Side-chain substitutions in a minibinder against a protein tyrosine phosphatase

Target, protein tyrosine phosphatase: MKRICFVCLGNICRSPMAEFVMKKLDTKHQLEVESRATSNWEHGNPIHKGTRAIFDKYAIPYDSKKRSQMITTKDLEDFDVIIGMDEQNVRDLLDLSAGHFDDKIALFREGGVPDPWYTGDFEETYTLVKTGCLDWLNKLGS

Starting binder: QTEAEMKEDFFELREELKELNKEFKGNPEAMKDWEELQRDFDRAAVKKQNLGPYFDMIEDLRKKYQ

The two are predicted to dock like this:
Amino acid sequence: MKRICFVCLGNICRSPMAEFVMKKLDTKHQLEVESRATSNWEHGNPIHKGTRAIFDKYAIPYDSKKRSQMITTKDLEDFDVIIGMDEQNVRDLLDLSAGHFDDKIALFREGGVPDPWYTGDFEETYTLVKTGCLDWLNKLGS
Amino acid sequence: QTEAEMKEDFFELREELKELNKEFKGNPEAMKDWEELQRDFDRAAVKKQNLGPYFDMIEDLRKKYQ
């Protein structure tokens, strides 16, 4: 069973959306899916209201007790694939990796996913996340 | 800069960048500059660098497009 981790800056908007959207799409239960932050600014905070509204609107089950947590070097060792939601997330992950785990680190989709914290557009985020998760599931599910 | 001051600056700057994004909607040149500043800010924040200079950078960018 592959263990995958989605990563964004705060782990409250994009990466939790990807986590629970992927869990819903993974109907064969082939994956263990989690999410983390590149920073600790939101540490301990719940999933953002905008992402929760998307989960409610599109009937996506999620863990309401999920809290933001920063990715660790132990996480880099333990996950099979680590997926940054944008190019800056990938750059920050590669810095943390320091050359040791670079082969596991990938970009979620071409062009990344814009941060809805700034844009306010959680529908756009969902469209990109759902399409990207479908592509990743096909790739990982072989 | 103390951790508490840095945390306060981080959240205040994110709100300022969010407001600037709204101001720049519909202006592709301003939005490109906004995106560059936003990426640079996020990188500095992840590395726990001094965030104070970003207050002036945001105001300078706002003035450029007034």

All structures and outcomes were computed rather than measured, with each substitution judged by how a predictive model rated the interface.

In the first step, with V46L, predicted binding weakened sharply. The valine, in the binder's second helix, had rested against target L9 and D92. Leucine kept D92 but met T38 and S39 in place of L9, and the salt bridge from binder K47 to target D95 disappeared. The longer side chain may have shifted the helix. The starting design remained the baseline.

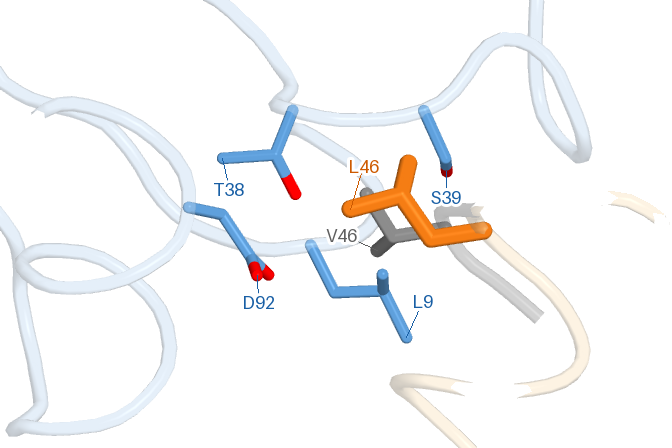
V46L beside target L9, T38, S39 and D92, with the old side chain gray, the new one orange and target residues blue. Dashes in these pictures mark polar contacts in a single prediction; the description keeps to bonds found in a majority of the models.

In the F10M, R14V and K18M variant, the binder's modelled hold was far weaker. In the first helix, F10 had lain against target W41, K18 against Y118, and R14 against W117 and Y118 while forming a salt bridge with D115. Valine could not supply that charge, but the variant could not be placed reliably, and no single cause could be identified.

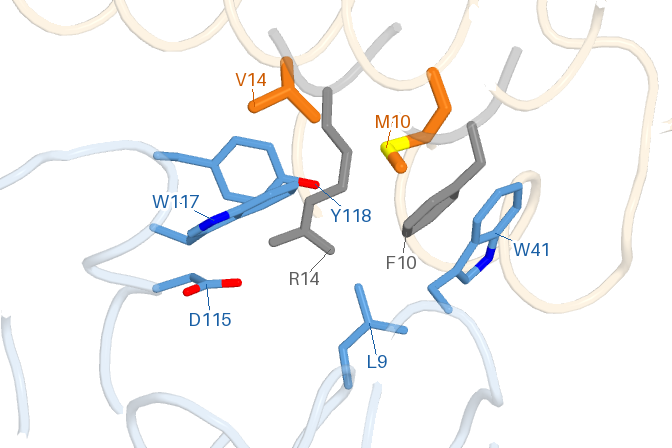
R14V and F10M with target L9, W41, D115, W117 and Y118.

When the binder carried F11S, F41Q and D42I, its predicted affinity fell steeply. Binder F11 had contacted target E42, binder F41 had grazed Y118, and binder D42 had touched L9 and hydrogen-bonded to Y118. Two aromatic rings and a hydrogen-bond acceptor were removed together, and the model again found no dependable binding arrangement.

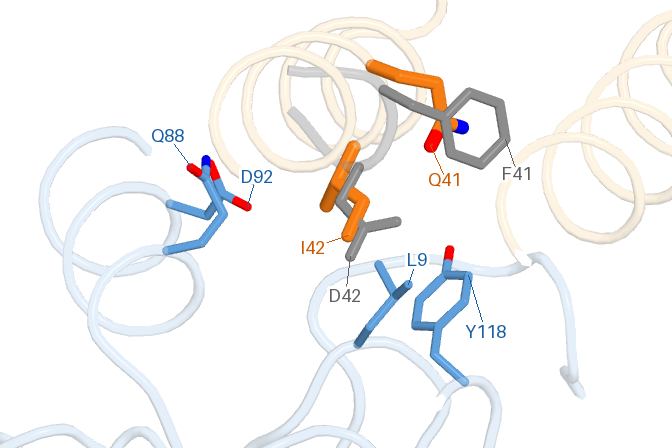
D42I and F41Q with target L9, Q88, D92 and Y118.

The R39K, D42E and R43L variant was predicted to be a weaker binder than the baseline. Lysine, like the arginine before it, only brushed target Q88. Glutamate kept the L9 contact but lacked the hydrogen bond to Y118 and lay near two target acids, D86 and D115. Leucine removed a positive charge from beside target R91 but loosened the contact with Q88. Any of these might have contributed.

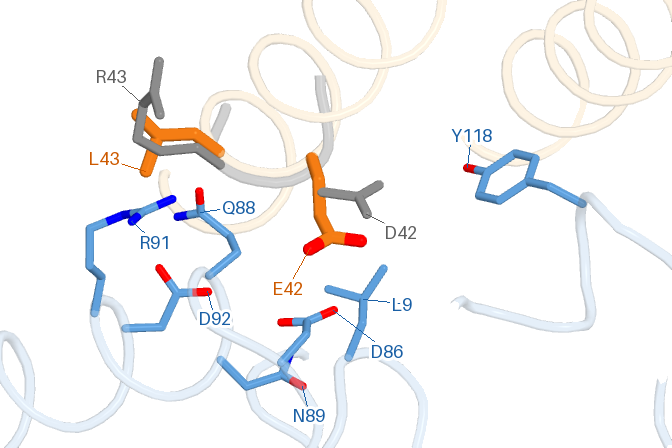
D42E and R43L with target L9, D86, Q88, R91, D92 and Y118.

The computed outcome of K7E for engagement of the target was essentially no change. Either residue lay against target W41 from the first helix, suggesting that the contact depended more on the side chain's hydrocarbon stem than on its charge. The substitution was not kept.

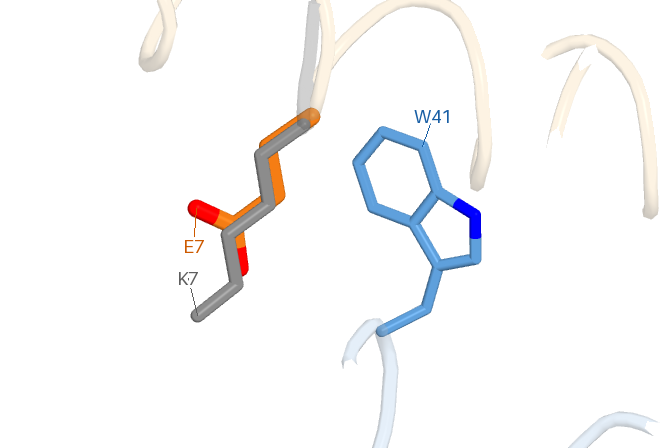
K7E beside target W41.

With M6L, N21Y and R39S, predicted binding improved. Leucine preserved methionine's contact with target W41. Farther along the first helix, where asparagine had scarcely reached target Y118 and T119, tyrosine laid a broad ring against both. Serine in the second helix hydrogen-bonded to target Q88 and R91. These gains plausibly outweighed the loosening of binder D42 from L9 and Y118, though their separate shares were unknown. All three substitutions entered the baseline.

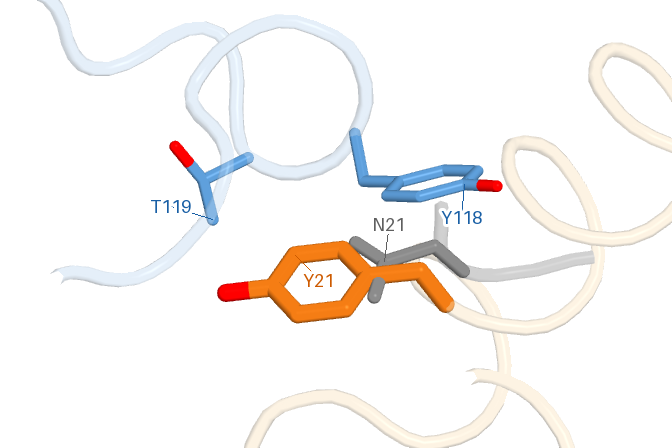
N21Y beside target Y118 and T119.

In the D42V variant, the predicted hold on the target was much weaker. Valine sat against target L9 and Q88, which aspartate had only skimmed. However, binder R14 lost its salt bridge to D115 and hydrogen bond to Y118, and binder A45 lost its backbone hydrogen bond to W41. A branched, nonpolar residue here apparently gained local contact at the expense of the surrounding polar interactions.

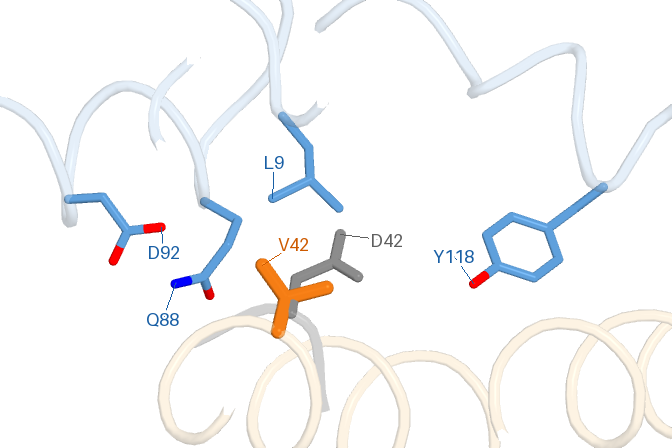
D42V with target L9, Q88, D92 and Y118.

When the binder instead carried D42E, its expected affinity rose. One extra methylene brought the side chain against target L9 and Q88, and binder R14 gained a backbone hydrogen bond with W117. Greater reach with a polar tip seemed to compensate for the nearby target acids D86 and D92. The earlier loss involving D42E had therefore probably reflected its companion substitutions or the different baseline. D42E was carried forward.

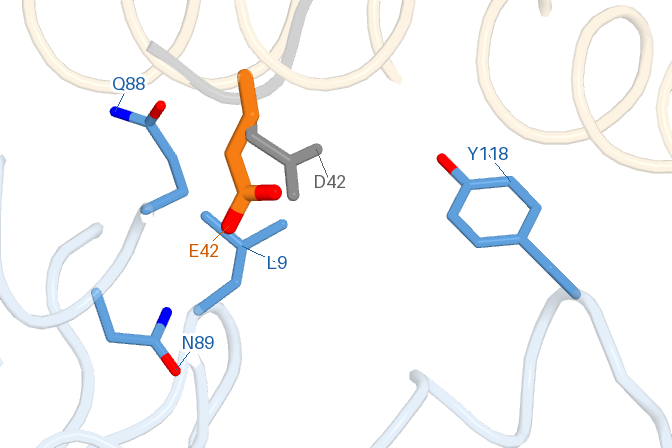
D42E with target L9, Q88, N89 and Y118.

The Q38V, R43H and G52T variant was a stronger binder than the baseline in the model. Valine retained glutamine's contact with target Y118. Histidine gave up arginine's salt bridge to target D95, but hydrogen-bonded to D92 and relieved the like-charge pairing with R91. Position 52, in the third helix, stayed clear of the target. Binder E42 also gained a hydrogen bond to Y118. A better polar fit may explain the gain, although no substitution was isolated. This variant became the baseline.

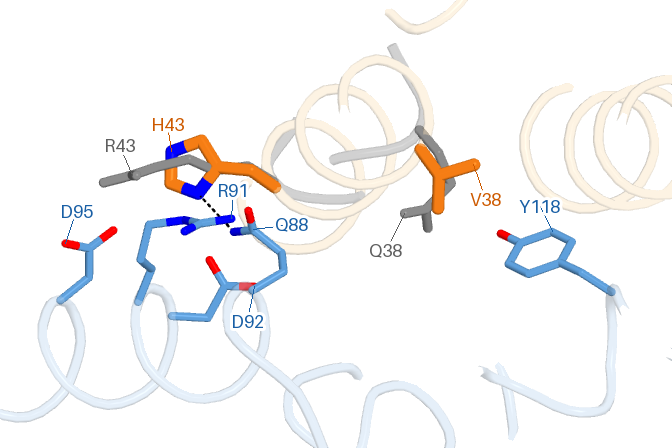
R43H and Q38V with target Q88, R91, D92, D95 and Y118.

The predicted outcome of F10V for target engagement was a large loss. Phenylalanine had spanned target L9 and W41, whereas valine reached only W41. Binder L6, K7 and F11 lost contact with that tryptophan, while binder R14 and F41 gained it. The large ring thus appeared to set how the first helix sat against W41.

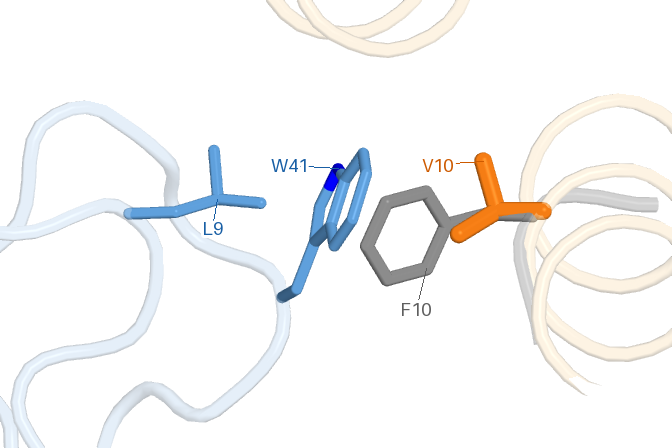
F10V beside target L9 and W41.

With S39K, E42H and H43K, modelled binding weakened. Lysine at binder position 39 brought positive charge near target R91, and lysine at 43 forfeited the hydrogen bond to D92. Histidine at 42 still touched L9 and hydrogen-bonded to Y118, but binder R14 lost its bonds to D115 and Y118 and paired with the target's E42 instead. Both the repulsion and the displaced arginine were plausible costs.

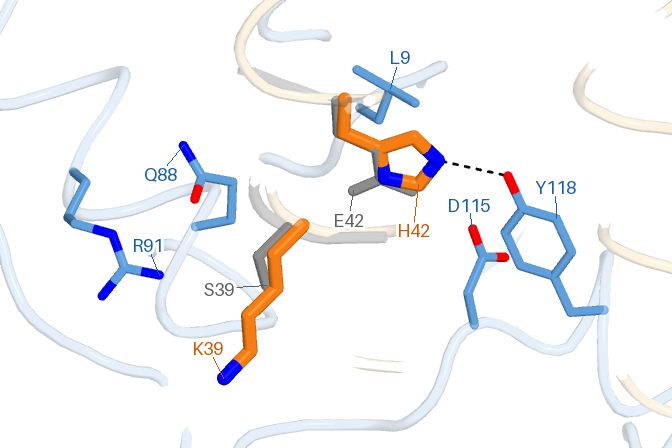
E42H and S39K with target L9, Q88, R91, D115 and Y118.

In the F11H, E15A and Y21H variant, the computed hold was weaker. Histidine at 11 only grazed target W41 and E42, which phenylalanine had covered, and alanine gave up a marginal contact with W117. Histidine at 21 kept T119 but lost Y118. The smaller, more polar rings probably buried less of the target's aromatic surface.

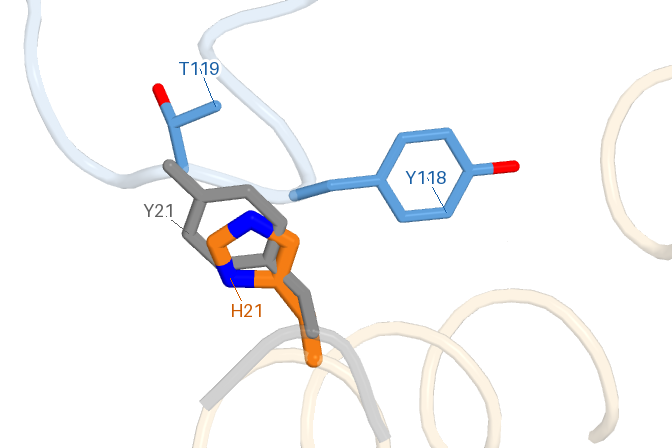
Y21H beside target Y118 and T119.

When the binder carried F11L, E15N and Y21H, its predicted affinity also fell. Leucine made no lasting contact with the target, asparagine remained at the fringe of W117, and histidine again missed Y118. Binder R14 also left D115 and Y118 for the target's E42. Because both variants combined Y21H with the loss of F11, the two effects could not be separated.

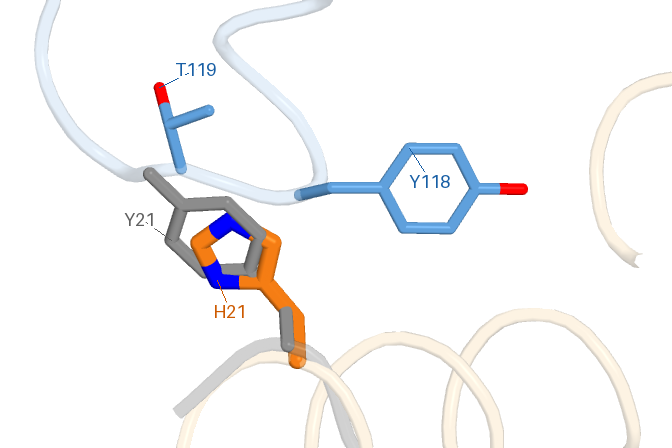
Y21H with target Y118 and T119.

The F11Y, E15D and A45L variant was about equal to the baseline in predicted binding. Tyrosine traded contact with target W41 for W117 and hydrogen-bonded to target E42, while aspartate stayed peripheral. Leucine preserved the backbone hydrogen bond to W41 and added side-chain contact with W41 and L9, but binder F10 lost L9. The gains and losses may have cancelled, and the baseline was retained.

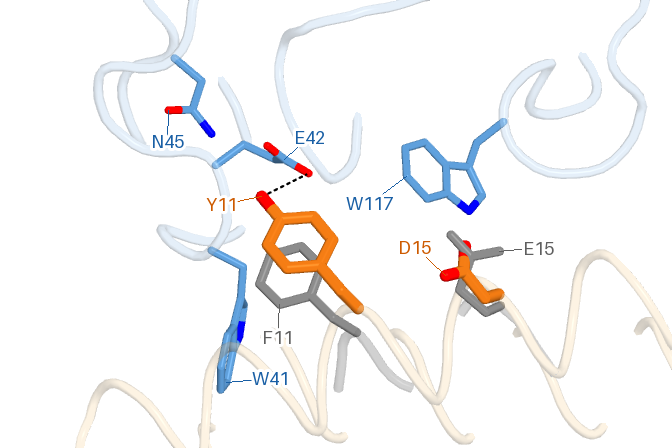
F11Y and E15D with target W41, E42, N45 and W117.

The modelled outcome of R14F, F41Y and V46T for engagement was a large loss. Phenylalanine still lay against target W117 and Y118, but could form neither arginine's salt bridge to D115 nor its hydrogen bond to Y118. Tyrosine at binder position 41 remained marginal, and threonine gained a hydrogen bond to D92 while losing T38. The missing polar bonds at position 14 were a likely, though unisolated, cause.

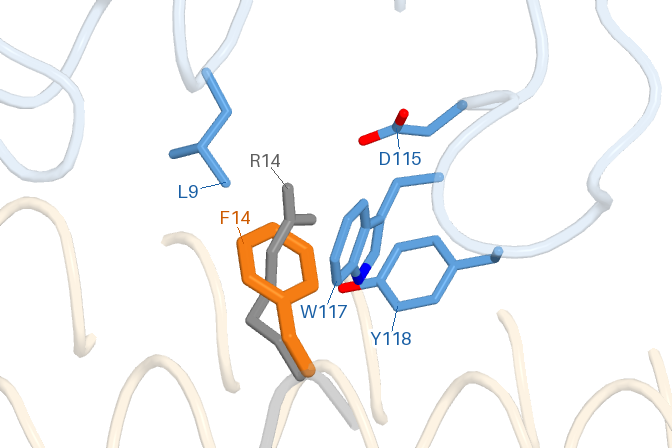
R14F with target L9, D115, W117 and Y118.

With F10M, E42I and H43N, predicted binding weakened greatly. The substitutions removed the ring spanning target L9 and W41, the glutamate bonded to Y118 and the histidine bonded to D92. No trustworthy complex emerged, so the new contacts were unknown, but the result agreed with the earlier losses from F10V and D42V alone.

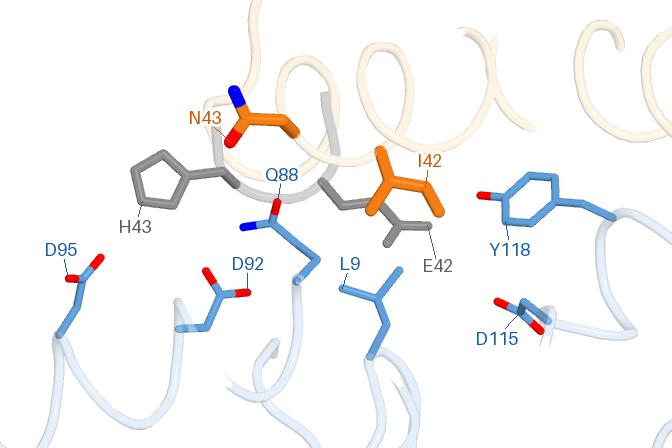
E42I and H43N with target L9, Q88, D92, D95, D115 and Y118.

In the R14K, V38E and F41H variant, the expected hold was far weaker. Lysine kept the salt bridge to target D115 and the contact with W117, but no longer engaged Y118. Glutamate at 38 hydrogen-bonded to Y118, binder E42 exchanged that partner for N89, and histidine at 41 made no consistent contact. Preserving the salt bridge was not sufficient here, perhaps because the arrangement around Y118 had changed.

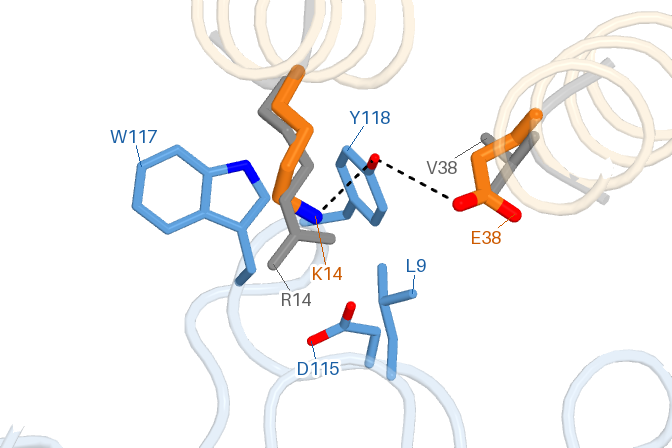
R14K and V38E with target L9, D115, W117 and Y118.

When the binder carried R14G, K18R and Y21H, its predicted affinity fell. Glycine lost the bonds to target D115 and Y118, and histidine again touched only T119. Arginine at 18 kept lysine's contact with Y118 and also reached W117, hydrogen-bonding to its backbone. This partial replacement may explain why the loss was smaller than in the other variants lacking R14.

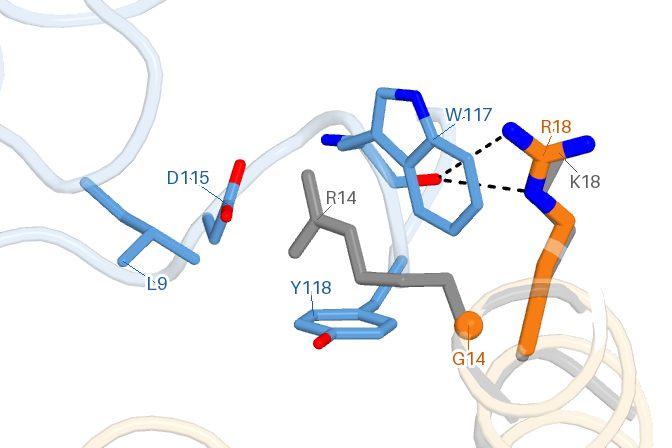
R14G and K18R with target L9, D115, W117 and Y118.

The best design overall was the baseline carrying M6L, N21Y, Q38V, R39S, D42E, R43H and G52T. Its interface was modelled with confidence, and it was predicted to bind far better than the starting design.

Final binder: QTEAELKEDFFELREELKELYKEFKGNPEAMKDWEELVSDFEHAAVKKQNLTPYFDMIEDLRKKYQ

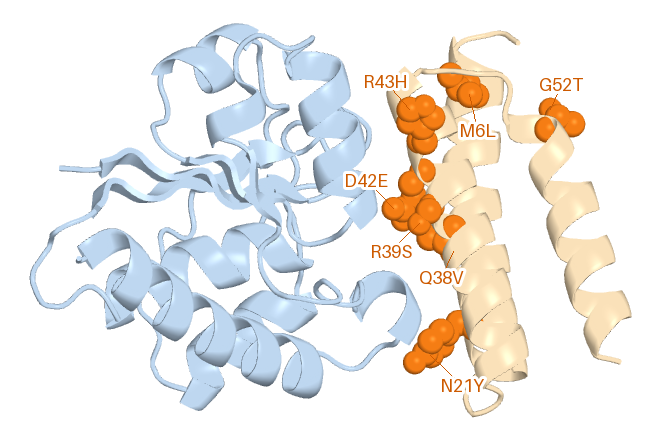
The final complex, with the target pale blue, the binder pale orange and the side chains that differ from the start as orange spheres.

The predictions favored a binder that enclosed two aromatic residues of the target, W41 and Y118. Around W41 lay binder L6, K7, F10, F11 and K48, with a backbone hydrogen bond from A45. Position 10 called for a large ring that also reached target L9. Phenylalanine or tyrosine appeared to suit position 11, and position 7 tolerated either charge. Around Y118 lay binder L17, K18, W34, V38 and Y21, where tyrosine covered more of the target than asparagine or histidine. Arginine at 14 combined a salt bridge to D115 with contacts to W117 and Y118. Every variant replacing it was predicted to bind less well, although each carried other substitutions.

Along the second helix, the predictions favored glutamate at 42, long enough to reach target L9 and able to hydrogen-bond to Y118, and compact valine at 46, against T38 and D92. Serine at 39 and histidine at 43 accompanied gains, consistent with a preference for modest polar side chains near target Q88, R91 and D92. The features to avoid were a small residue at 10, a branched hydrophobic residue at 42, leucine at 46 and, less certainly, positive charge near target R91 or any change that drew R14 away from D115 and Y118.